# Reading side-chain swaps in an antibody Fv against Ferpe_1091

The target is the nucleoid-associated protein Ferpe_1091 from Thermotogales.

Target sequence: MKKLKSFGGRNLGGGGGAPGIPKNFAELQRLQMKMEEELKNLEESFAQEQVEVEVGGGALKIVATCDRQIRDIVYDKELLDDLEMFNDMLKTAMSEVWQKVESIREEKTNEIIAKYNPLA

Starting Fv, numbered sequentially along each chain: VH: EVQLLESGGGLVQPGGSLRLSCAASGFNMGFYAMNWVRQAPGKGLEWVSSIGLGPFDIYYADSVKGRFTISRDNSKNTLYLQMNSLRAEDTAVYYCAGTTVFGVMAVWGQGTTVTVSS VL: DIQMTQSPSSLSASVGDRVTITCRSSQRENVIINWYQQKPGKAPKLLIFVNDFLRSGVPSRFRGSGSETDFTLTISGLQPEDSATYYCQQARRYSHTFGGGTKVEIK

Folding the sequences together gives this model.
Amino acid sequence: MKKLKSFGGRNLGGGGGAPGIPKNFAELQRLQMKMEEELKNLEESFAQEQVEVEVGGGALKIVATCDRQIRDIVYDKELLDDLEMFNDMLKTAMSEVWQKVESIREEKTNEIIAKYNPLA
Amino acid sequence: EVQLLESGGGLVQPGGSLRLSCAASGFNMGFYAMNWVRQAPGKGLEWVSSIGLGPFDIYYADSVKGRFTISRDNSKNTLYLQMNSLRAEDTAVYYCAGTTVFGVMAVWGQGTTVTVSS
Amino acid sequence: DIQMTQSPSSLSASVGDRVTITCRSSQRENVIINWYQQKPGKAPKLLIFVNDFLRSGVPSRFRGSGSETDFTLTISGLQPEDSATYYCQQARRYSHTFGGGTKVEIK
């Protein structure tokens, strides 16, 4: 966390990418709106951000995008010889892929929030 | 035209439950950290709980931890407070407030009254 | 964790007077204080944000000042409509602490 003094107008225009402390209420509102725009753009970008998980040494792979859509399920056909194991592997792979998607969404959302909210 | 409107207050016995709602209009609640702030009769303001922009950004005052649950539904533009195991000291007007960047509570509702009494 | 000590708890003053309300934070660094005005039966209203900036439409007779742990709200030239309770709030990202409030009454 940065000190308040470093945000109090004296660091306006610094090369860190973070906005300075607003000088008036109109600037506060503009910073809020800018954060809203960045969050909206981030949400739109999740459709193009892919993640993959593999289980069973690569015998089963799931591909998803961070907008919470499954894009592909790829598996070795030998898994069909044991449907209980295949089912268990699917459950594991699905759990892992959603954890990965939510982790990426959280990380990227927090980066934007921290940029506009330098508070503890 | 920006408004927050609380509802769900009422009279309840100790140990009971209530669910408060706060409907937002004129702005998108999903871009604000949202708060419940309460005020007991004749007393000052007490922050109760916040829900931030991320899925795990939920915080409670020590006095309500384990009994109250904050949540929101951004598709309905509505904030909630589930209050369980209510006590007499929970008697208050409950305000909903929206926080801008820098922790500024710029938008407040008019409050809903919760009375916990035998 | 954070304690906000606000004083006085009440005061009575005449129209035209200068009044001063103080808040002290138990946190030593990176303190951001917002100030709110609350009239009876009404919700609080933001008055001053980020220590010393006025919300749009707030009269210039209101002034926030202070640094580190000690912050003040000053009303220079008290008006009848300033009769209210004033609260400081230490802001954190998602956890907030209010001072105990100062009731300002007109004599």

None of these binders has been made or assayed, so every structure and outcome is a prediction.

## Candidate 1

Heavy-chain p.Phe56Leu + light-chain p.Leu54Gly leaves the calculation essentially unmoved. In CDR-H2, Phe56 rests against target Glu106, which the smaller leucine only grazes. Light-chain position 54, in CDR-L2, skims target Phe25 with or without a side chain. Heavy-chain Phe102 gains contact with target Phe7. Neither original side chain seems essential, and the starting design remains the baseline.

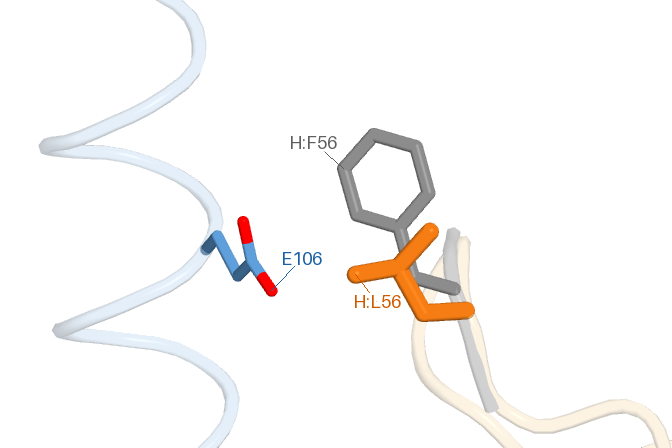
Heavy-chain p.Phe56Leu beside target Glu106, with the old side chain gray, the new one orange and target residues blue. These views use one predicted model apiece and draw its polar contacts as dashes; the text goes by what most predictions agree on, which may be fewer bonds.

## Candidate 2

The calculation disfavors heavy-chain p.Val101Leu + light-chain p.Ile32Arg. In CDR-H3, leucine keeps valine's backbone hydrogen bond to target Gln32 and reaches target Leu31, but loses target Asn117. In CDR-L1, Ile32 lies against target Leu4 and Leu119, while arginine holds only Leu119. A charge among leucines could be costly, but the pairing prevents us from blaming either swap. Both are dropped.

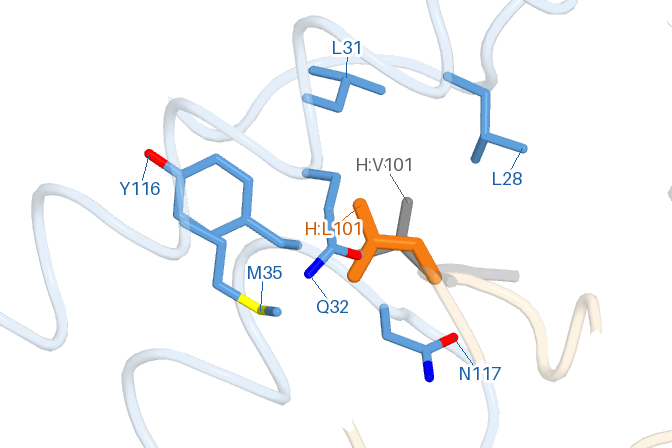
Heavy-chain p.Val101Leu among target Leu28, Leu31, Gln32, Met35, Tyr116 and Asn117.

## Candidate 3

Light-chain p.Arg93Asp + p.Tyr94Leu, both in CDR-L3, is neither favored nor disfavored. Arg93 donates hydrogen bonds to the backbone of target Asn117 and Leu119, and Tyr94 brushes target Ile113. Neither replacement keeps a steady contact. New packing elsewhere, including heavy-chain Phe102 on target Leu28, may compensate, or those exposed hydrogen bonds may be worth little. The baseline stands.

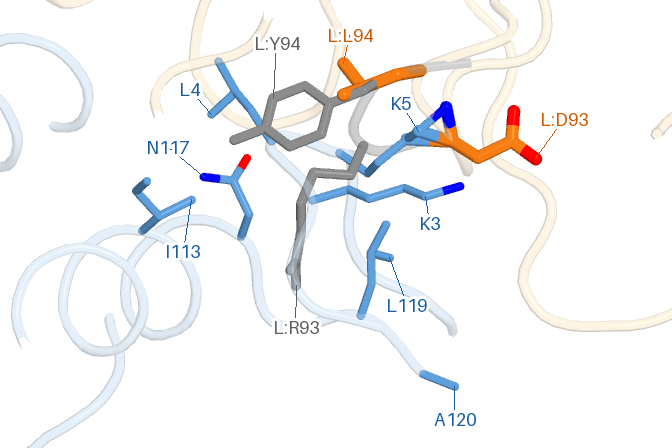
Light-chain p.Arg93Asp + p.Tyr94Leu near target Ile113, Asn117, Leu119 and Ala120.

## Candidate 4

Heavy-chain p.Phe56Ile + light-chain p.Phe49Glu is strongly disfavored by the calculation. The Fv can no longer be placed reliably, so there are no new contacts to read. In the baseline, light-chain Phe49, a framework residue, sits against target Asn24, Phe25 and Leu28. Heavy-chain position 56 has already tolerated leucine, so the likelier cause is a carboxylate replacing a ring on that largely hydrophobic patch. Neither swap is kept.

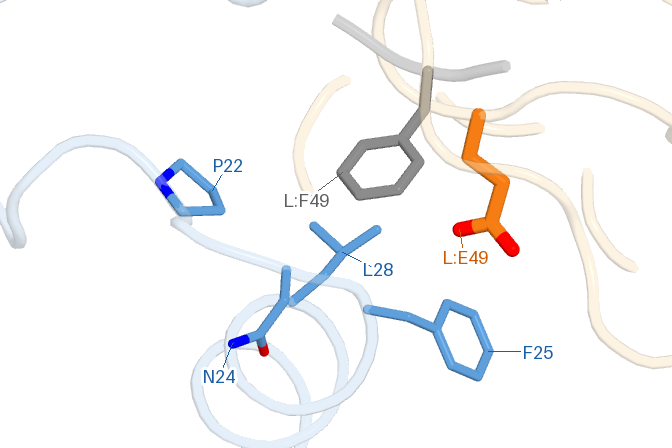
Light-chain p.Phe49Glu with target Pro22, Asn24, Phe25 and Leu28.

## Candidate 5

With heavy-chain p.Tyr32Leu + light-chain p.Val31Pro, the calculation shows no real preference. Leucine takes over tyrosine's contact between CDR-H1 and target Gln32, suggesting that the ring and hydroxyl add little. Light-chain position 31, in CDR-L1, has no lasting hold on the target as either valine or proline. We keep the baseline.

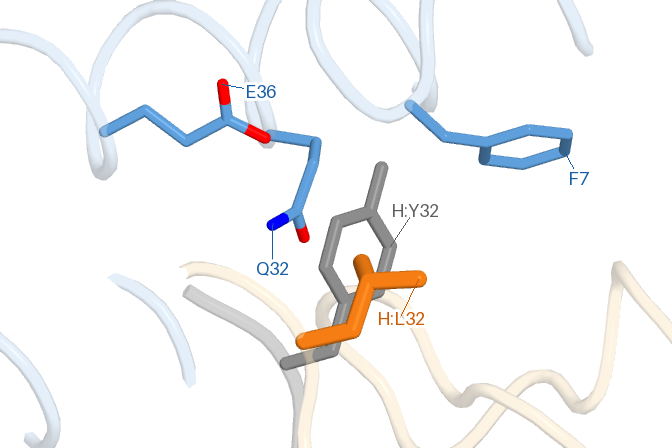
Heavy-chain p.Tyr32Leu near target Phe7, Gln32 and Glu36.

## Candidate 6

The calculation heavily disfavors heavy-chain p.Thr100Asp + light-chain p.Phe49Lys. Again, no trustworthy binding mode emerges. Designs with either charge at light-chain position 49 have now fared badly, which suggests that target Phe25 and Leu28 need a nonpolar partner. Aspartate may also hurt, since it puts a charge where CDR-H3 Thr100 meets target Gln32. The pair is discarded.

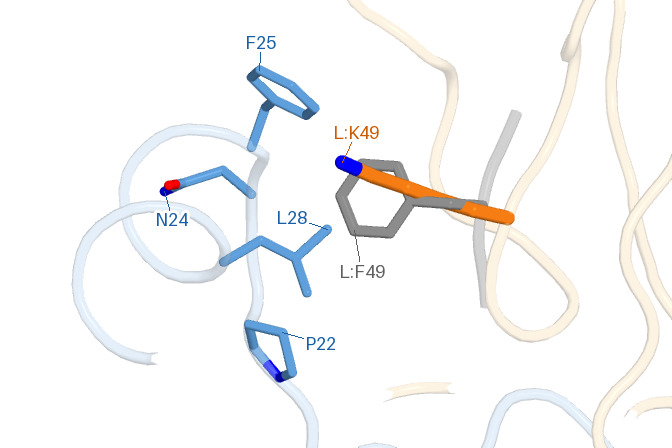
Light-chain p.Phe49Lys with target Pro22, Asn24, Phe25 and Leu28.

## Candidate 7

Heavy-chain p.Thr100Ile + light-chain p.Phe53Ile is favored by the calculation. Isoleucine is branched like threonine but has an ethyl group in place of the hydroxyl. At heavy-chain position 100, it keeps target Gln32 and adds target Leu28. In CDR-L2, light-chain position 53 trades target Lys23 for Asn24.

Heavy-chain Val101 also reaches target Leu28, while heavy-chain Leu53 loses target Met35. Fuller burial of Leu28 is a plausible explanation, although the swaps are not separated. Both enter the new baseline.

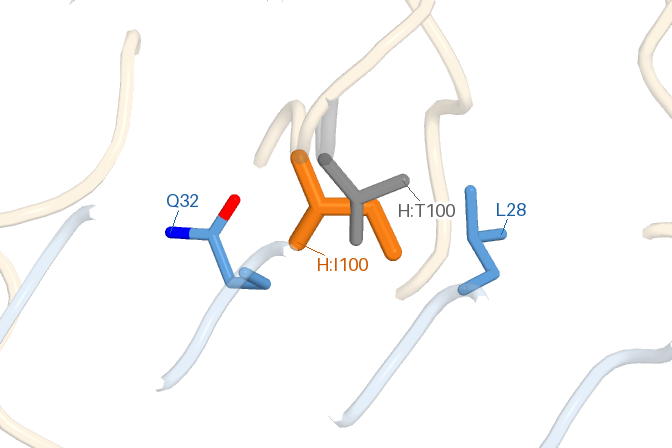
Heavy-chain p.Thr100Ile beside target Leu28 and Gln32.

## Candidate 8

The calculation favors heavy-chain p.Tyr32Arg + p.Val101Leu. Tyr32 only skims target Gln32 and Glu36, whereas arginine forms a salt bridge with Glu36. Leu101 gives up target Leu28 but adds Leu31 and Tyr116, preserving the backbone hydrogen bond to target Gln32.

Elsewhere, heavy-chain Asp57 no longer sits close to the like charge of target Glu106, and light-chain Arg93 gains a hydrogen bond to the backbone of target Leu119. Heavy-chain Phe31 and Phe102 lose backbone hydrogen bonds. The salt bridge is an attractive explanation, since Leu101 also appears in the disfavored Candidate 2, but neither swap is isolated. Both are carried into the baseline.

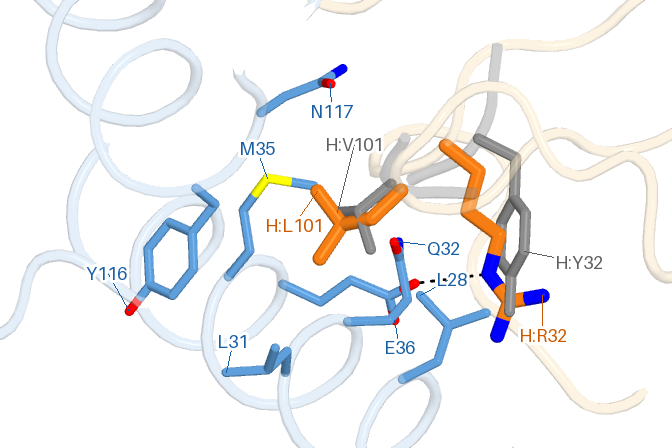
Heavy-chain p.Tyr32Arg + p.Val101Leu with target Leu31, Gln32, Met35, Glu36 and Tyr116.

## Candidate 9

Heavy-chain p.Asp57Tyr + light-chain p.Ile32Arg is disfavored. In CDR-H2, Asp57 has no steady partner, while tyrosine hydrogen-bonds to target Glu106 and Asn110. Light-chain position 32 keeps target Leu119. However, heavy-chain Phe56 loses target Glu102, and light-chain Arg93 loses its bond to the target Leu119 backbone. New hydrogen bonds may not repay what they disturb, and the baseline is unchanged.

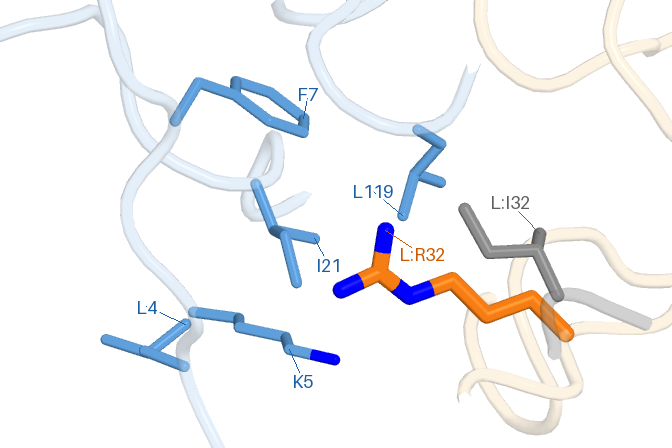
Light-chain p.Ile32Arg near target Leu4, Lys5, Phe7, Ile21 and Leu119.

## Candidate 10

Heavy-chain p.Phe31Tyr + p.Gly103Val is disfavored by the calculation. In CDR-H1, Phe31 covers target Glu36, Leu39 and Lys40. Tyrosine loses Lys40 and makes a backbone hydrogen bond to target Gln32. In CDR-H3, Gly103 hardly reaches target Leu119, whereas valine presses against it and Pro118.

The Fv shifts, gaining some contacts while heavy-chain Leu101 loses target Asn117 and heavy-chain Phe102 loses target Pro22. Valine may crowd a loop that needs glycine's small size or flexibility. Neither swap is retained.

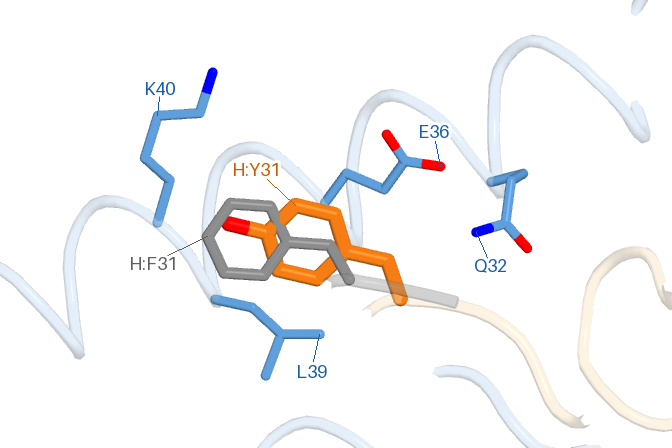
Heavy-chain p.Phe31Tyr with target Gln32, Glu36, Leu39 and Lys40.

## Candidate 11

Light-chain p.Ile32Arg + p.Arg55Val comes out level with the baseline, which stays. Position 32 still touches target Leu119, and position 55, in CDR-L2, still touches target Phe25. Some packing on target Phe25, Leu28 and Pro118 disappears elsewhere, with no evident penalty. Light-chain Arg32 can therefore be tolerated, which points toward heavy-chain Tyr57 as the difficulty in Candidate 9.

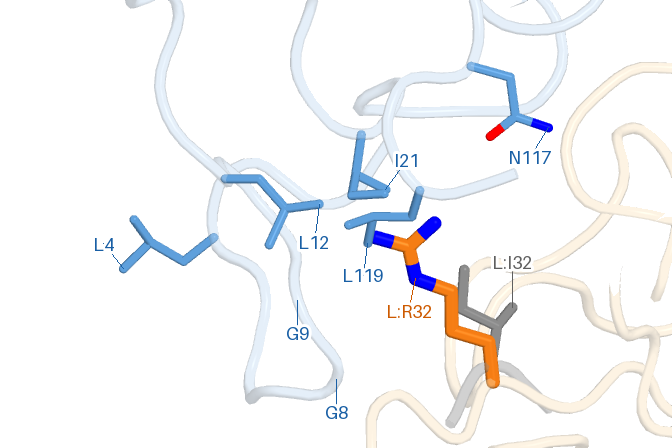
Light-chain p.Ile32Arg near target Leu4, Leu12, Ile21, Asn117 and Leu119.

## Candidate 12

The calculation disfavors heavy-chain p.Phe31Tyr + p.Asp57Tyr. Tyr31 preserves phenylalanine's contacts, and Tyr57 again hydrogen-bonds to target Glu106 and Asn110. It also packs against Glu106, while heavy-chain Pro55 and Phe56 lose that residue. Light-chain Arg93 once more loses its bond to target Leu119. The bulky tyrosine seems to displace its neighbors, and we leave both swaps behind.

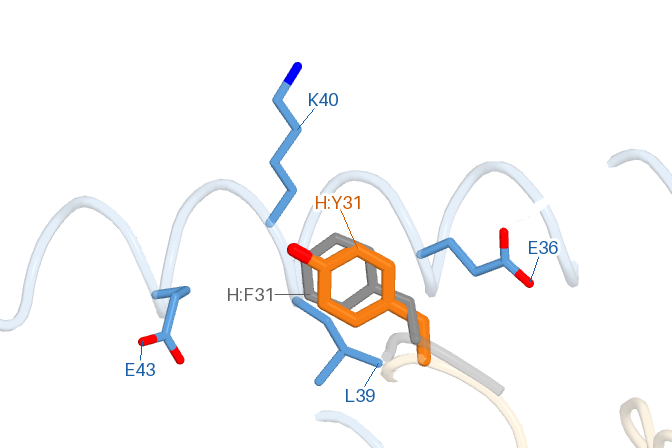
Heavy-chain p.Phe31Tyr beside target Glu36, Leu39, Lys40 and Glu43.

## Candidate 13

For heavy-chain p.Phe31Tyr + light-chain p.Arg55Val, the calculation is indifferent. Tyrosine covers target Glu36, Leu39 and Lys40 as phenylalanine does, and valine keeps arginine's contact with target Phe25. The baseline holds. Since the added hydroxyl appears harmless here, suspicion in Candidates 10 and 12 falls on its partners, heavy-chain Val103 and Tyr57.

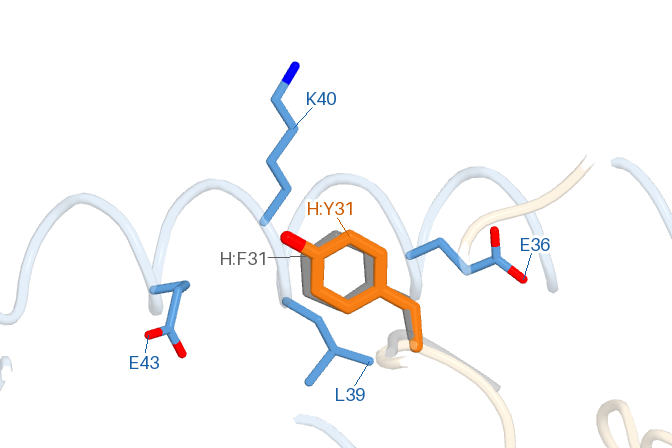
Heavy-chain p.Phe31Tyr with target Glu36, Leu39, Lys40 and Glu43.

## Candidate 14

Light-chain p.Asn30Ile + p.Arg92Tyr makes no appreciable difference to the calculation. Asn30 in CDR-L1 grazes target Phe7, and Arg92 in CDR-L3 grazes target Leu119. Neither replacement engages the target. The Fv shifts, and contact with target Asn117 passes from heavy-chain Leu101 to Phe102. These light-chain positions look peripheral, and the swaps are not adopted.

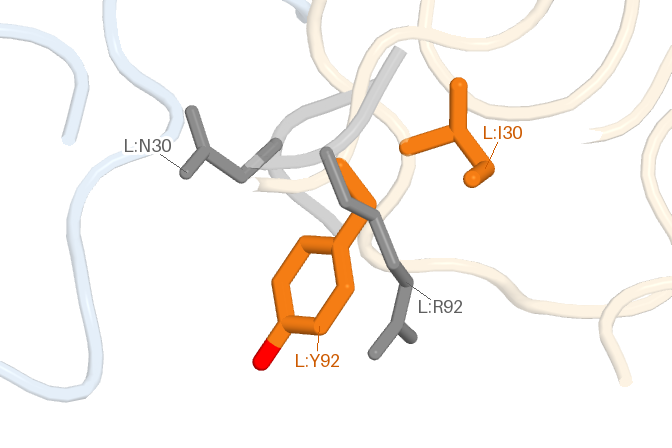
Light-chain p.Asn30Ile + p.Arg92Tyr, with the old binder laid onto the new pose and no target residue close enough to draw.

## Candidate 15

The calculation neither favors nor disfavors light-chain p.Ser56Trp + p.Arg93Lys. In CDR-L2, tryptophan extends serine's contact with target Phe25 to Ala26. Lysine abandons arginine's contacts with target Ile113 and Leu119, instead hydrogen-bonding to target Asn110 and touching Ala120. The contacts do not reveal why the much larger tryptophan brings no net gain. The baseline is retained.

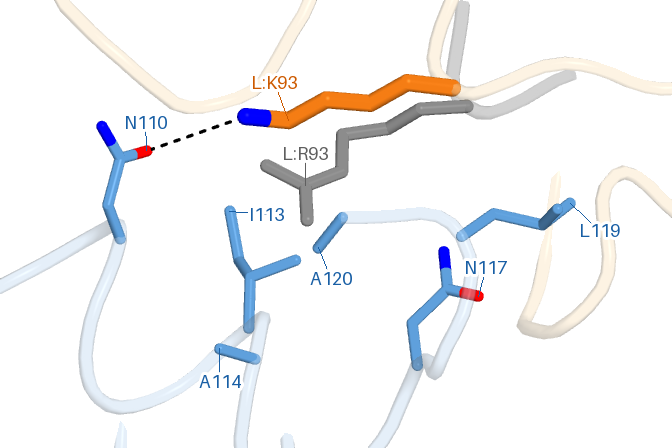
Light-chain p.Arg93Lys near target Asn110, Ile113, Leu119 and Ala120.

## The resulting design

The best design overall is Candidate 8, carrying heavy-chain p.Tyr32Arg + p.Thr100Ile + p.Val101Leu and light-chain p.Phe53Ile. The calculation strongly favors it over the start, with moderate confidence in its interface.

Final Fv: VH: EVQLLESGGGLVQPGGSLRLSCAASGFNMGFRAMNWVRQAPGKGLEWVSSIGLGPFDIYYADSVKGRFTISRDNSKNTLYLQMNSLRAEDTAVYYCAGTILFGVMAVWGQGTTVTVSS VL: DIQMTQSPSSLSASVGDRVTITCRSSQRENVIINWYQQKPGKAPKLLIFVNDILRSGVPSRFRGSGSETDFTLTISGLQPEDSATYYCQQARRYSHTFGGGTKVEIK

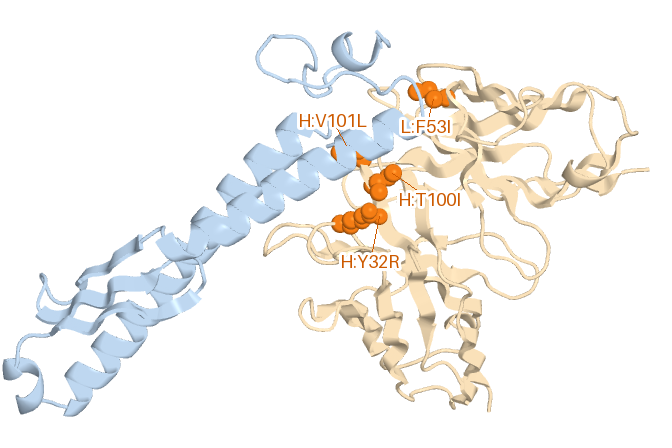
The whole final complex, with the target pale blue, the binder pale orange and side chains that differ from the start as orange spheres.

## What this target wants from a binder

The predictions favor a hydrophobic center. Heavy-chain Ile100, Leu101, Phe102 and Val104 together cover target Leu28, Leu31, Gln32, Met35, Tyr116 and the loop residues Ile21, Pro22 and Pro118. Light-chain Phe49 adds a nonpolar ring against target Phe25 and Leu28. Alongside this center, the favored design has an aromatic at heavy-chain position 31 over target Leu39, and an arginine at heavy-chain position 32 facing target Glu36.

Because all swaps come in pairs, the cautions are inferences. The predictions argue most strongly against a charge at light-chain position 49. They also discourage tyrosine at heavy-chain position 57 and, on thinner evidence, valine in place of heavy-chain Gly103 or aspartate at heavy-chain position 100. Light-chain positions 30, 31, 54 to 56 and 92 to 94 tolerate the swaps tried, but extra contacts at this rim bring no predicted gain in binding.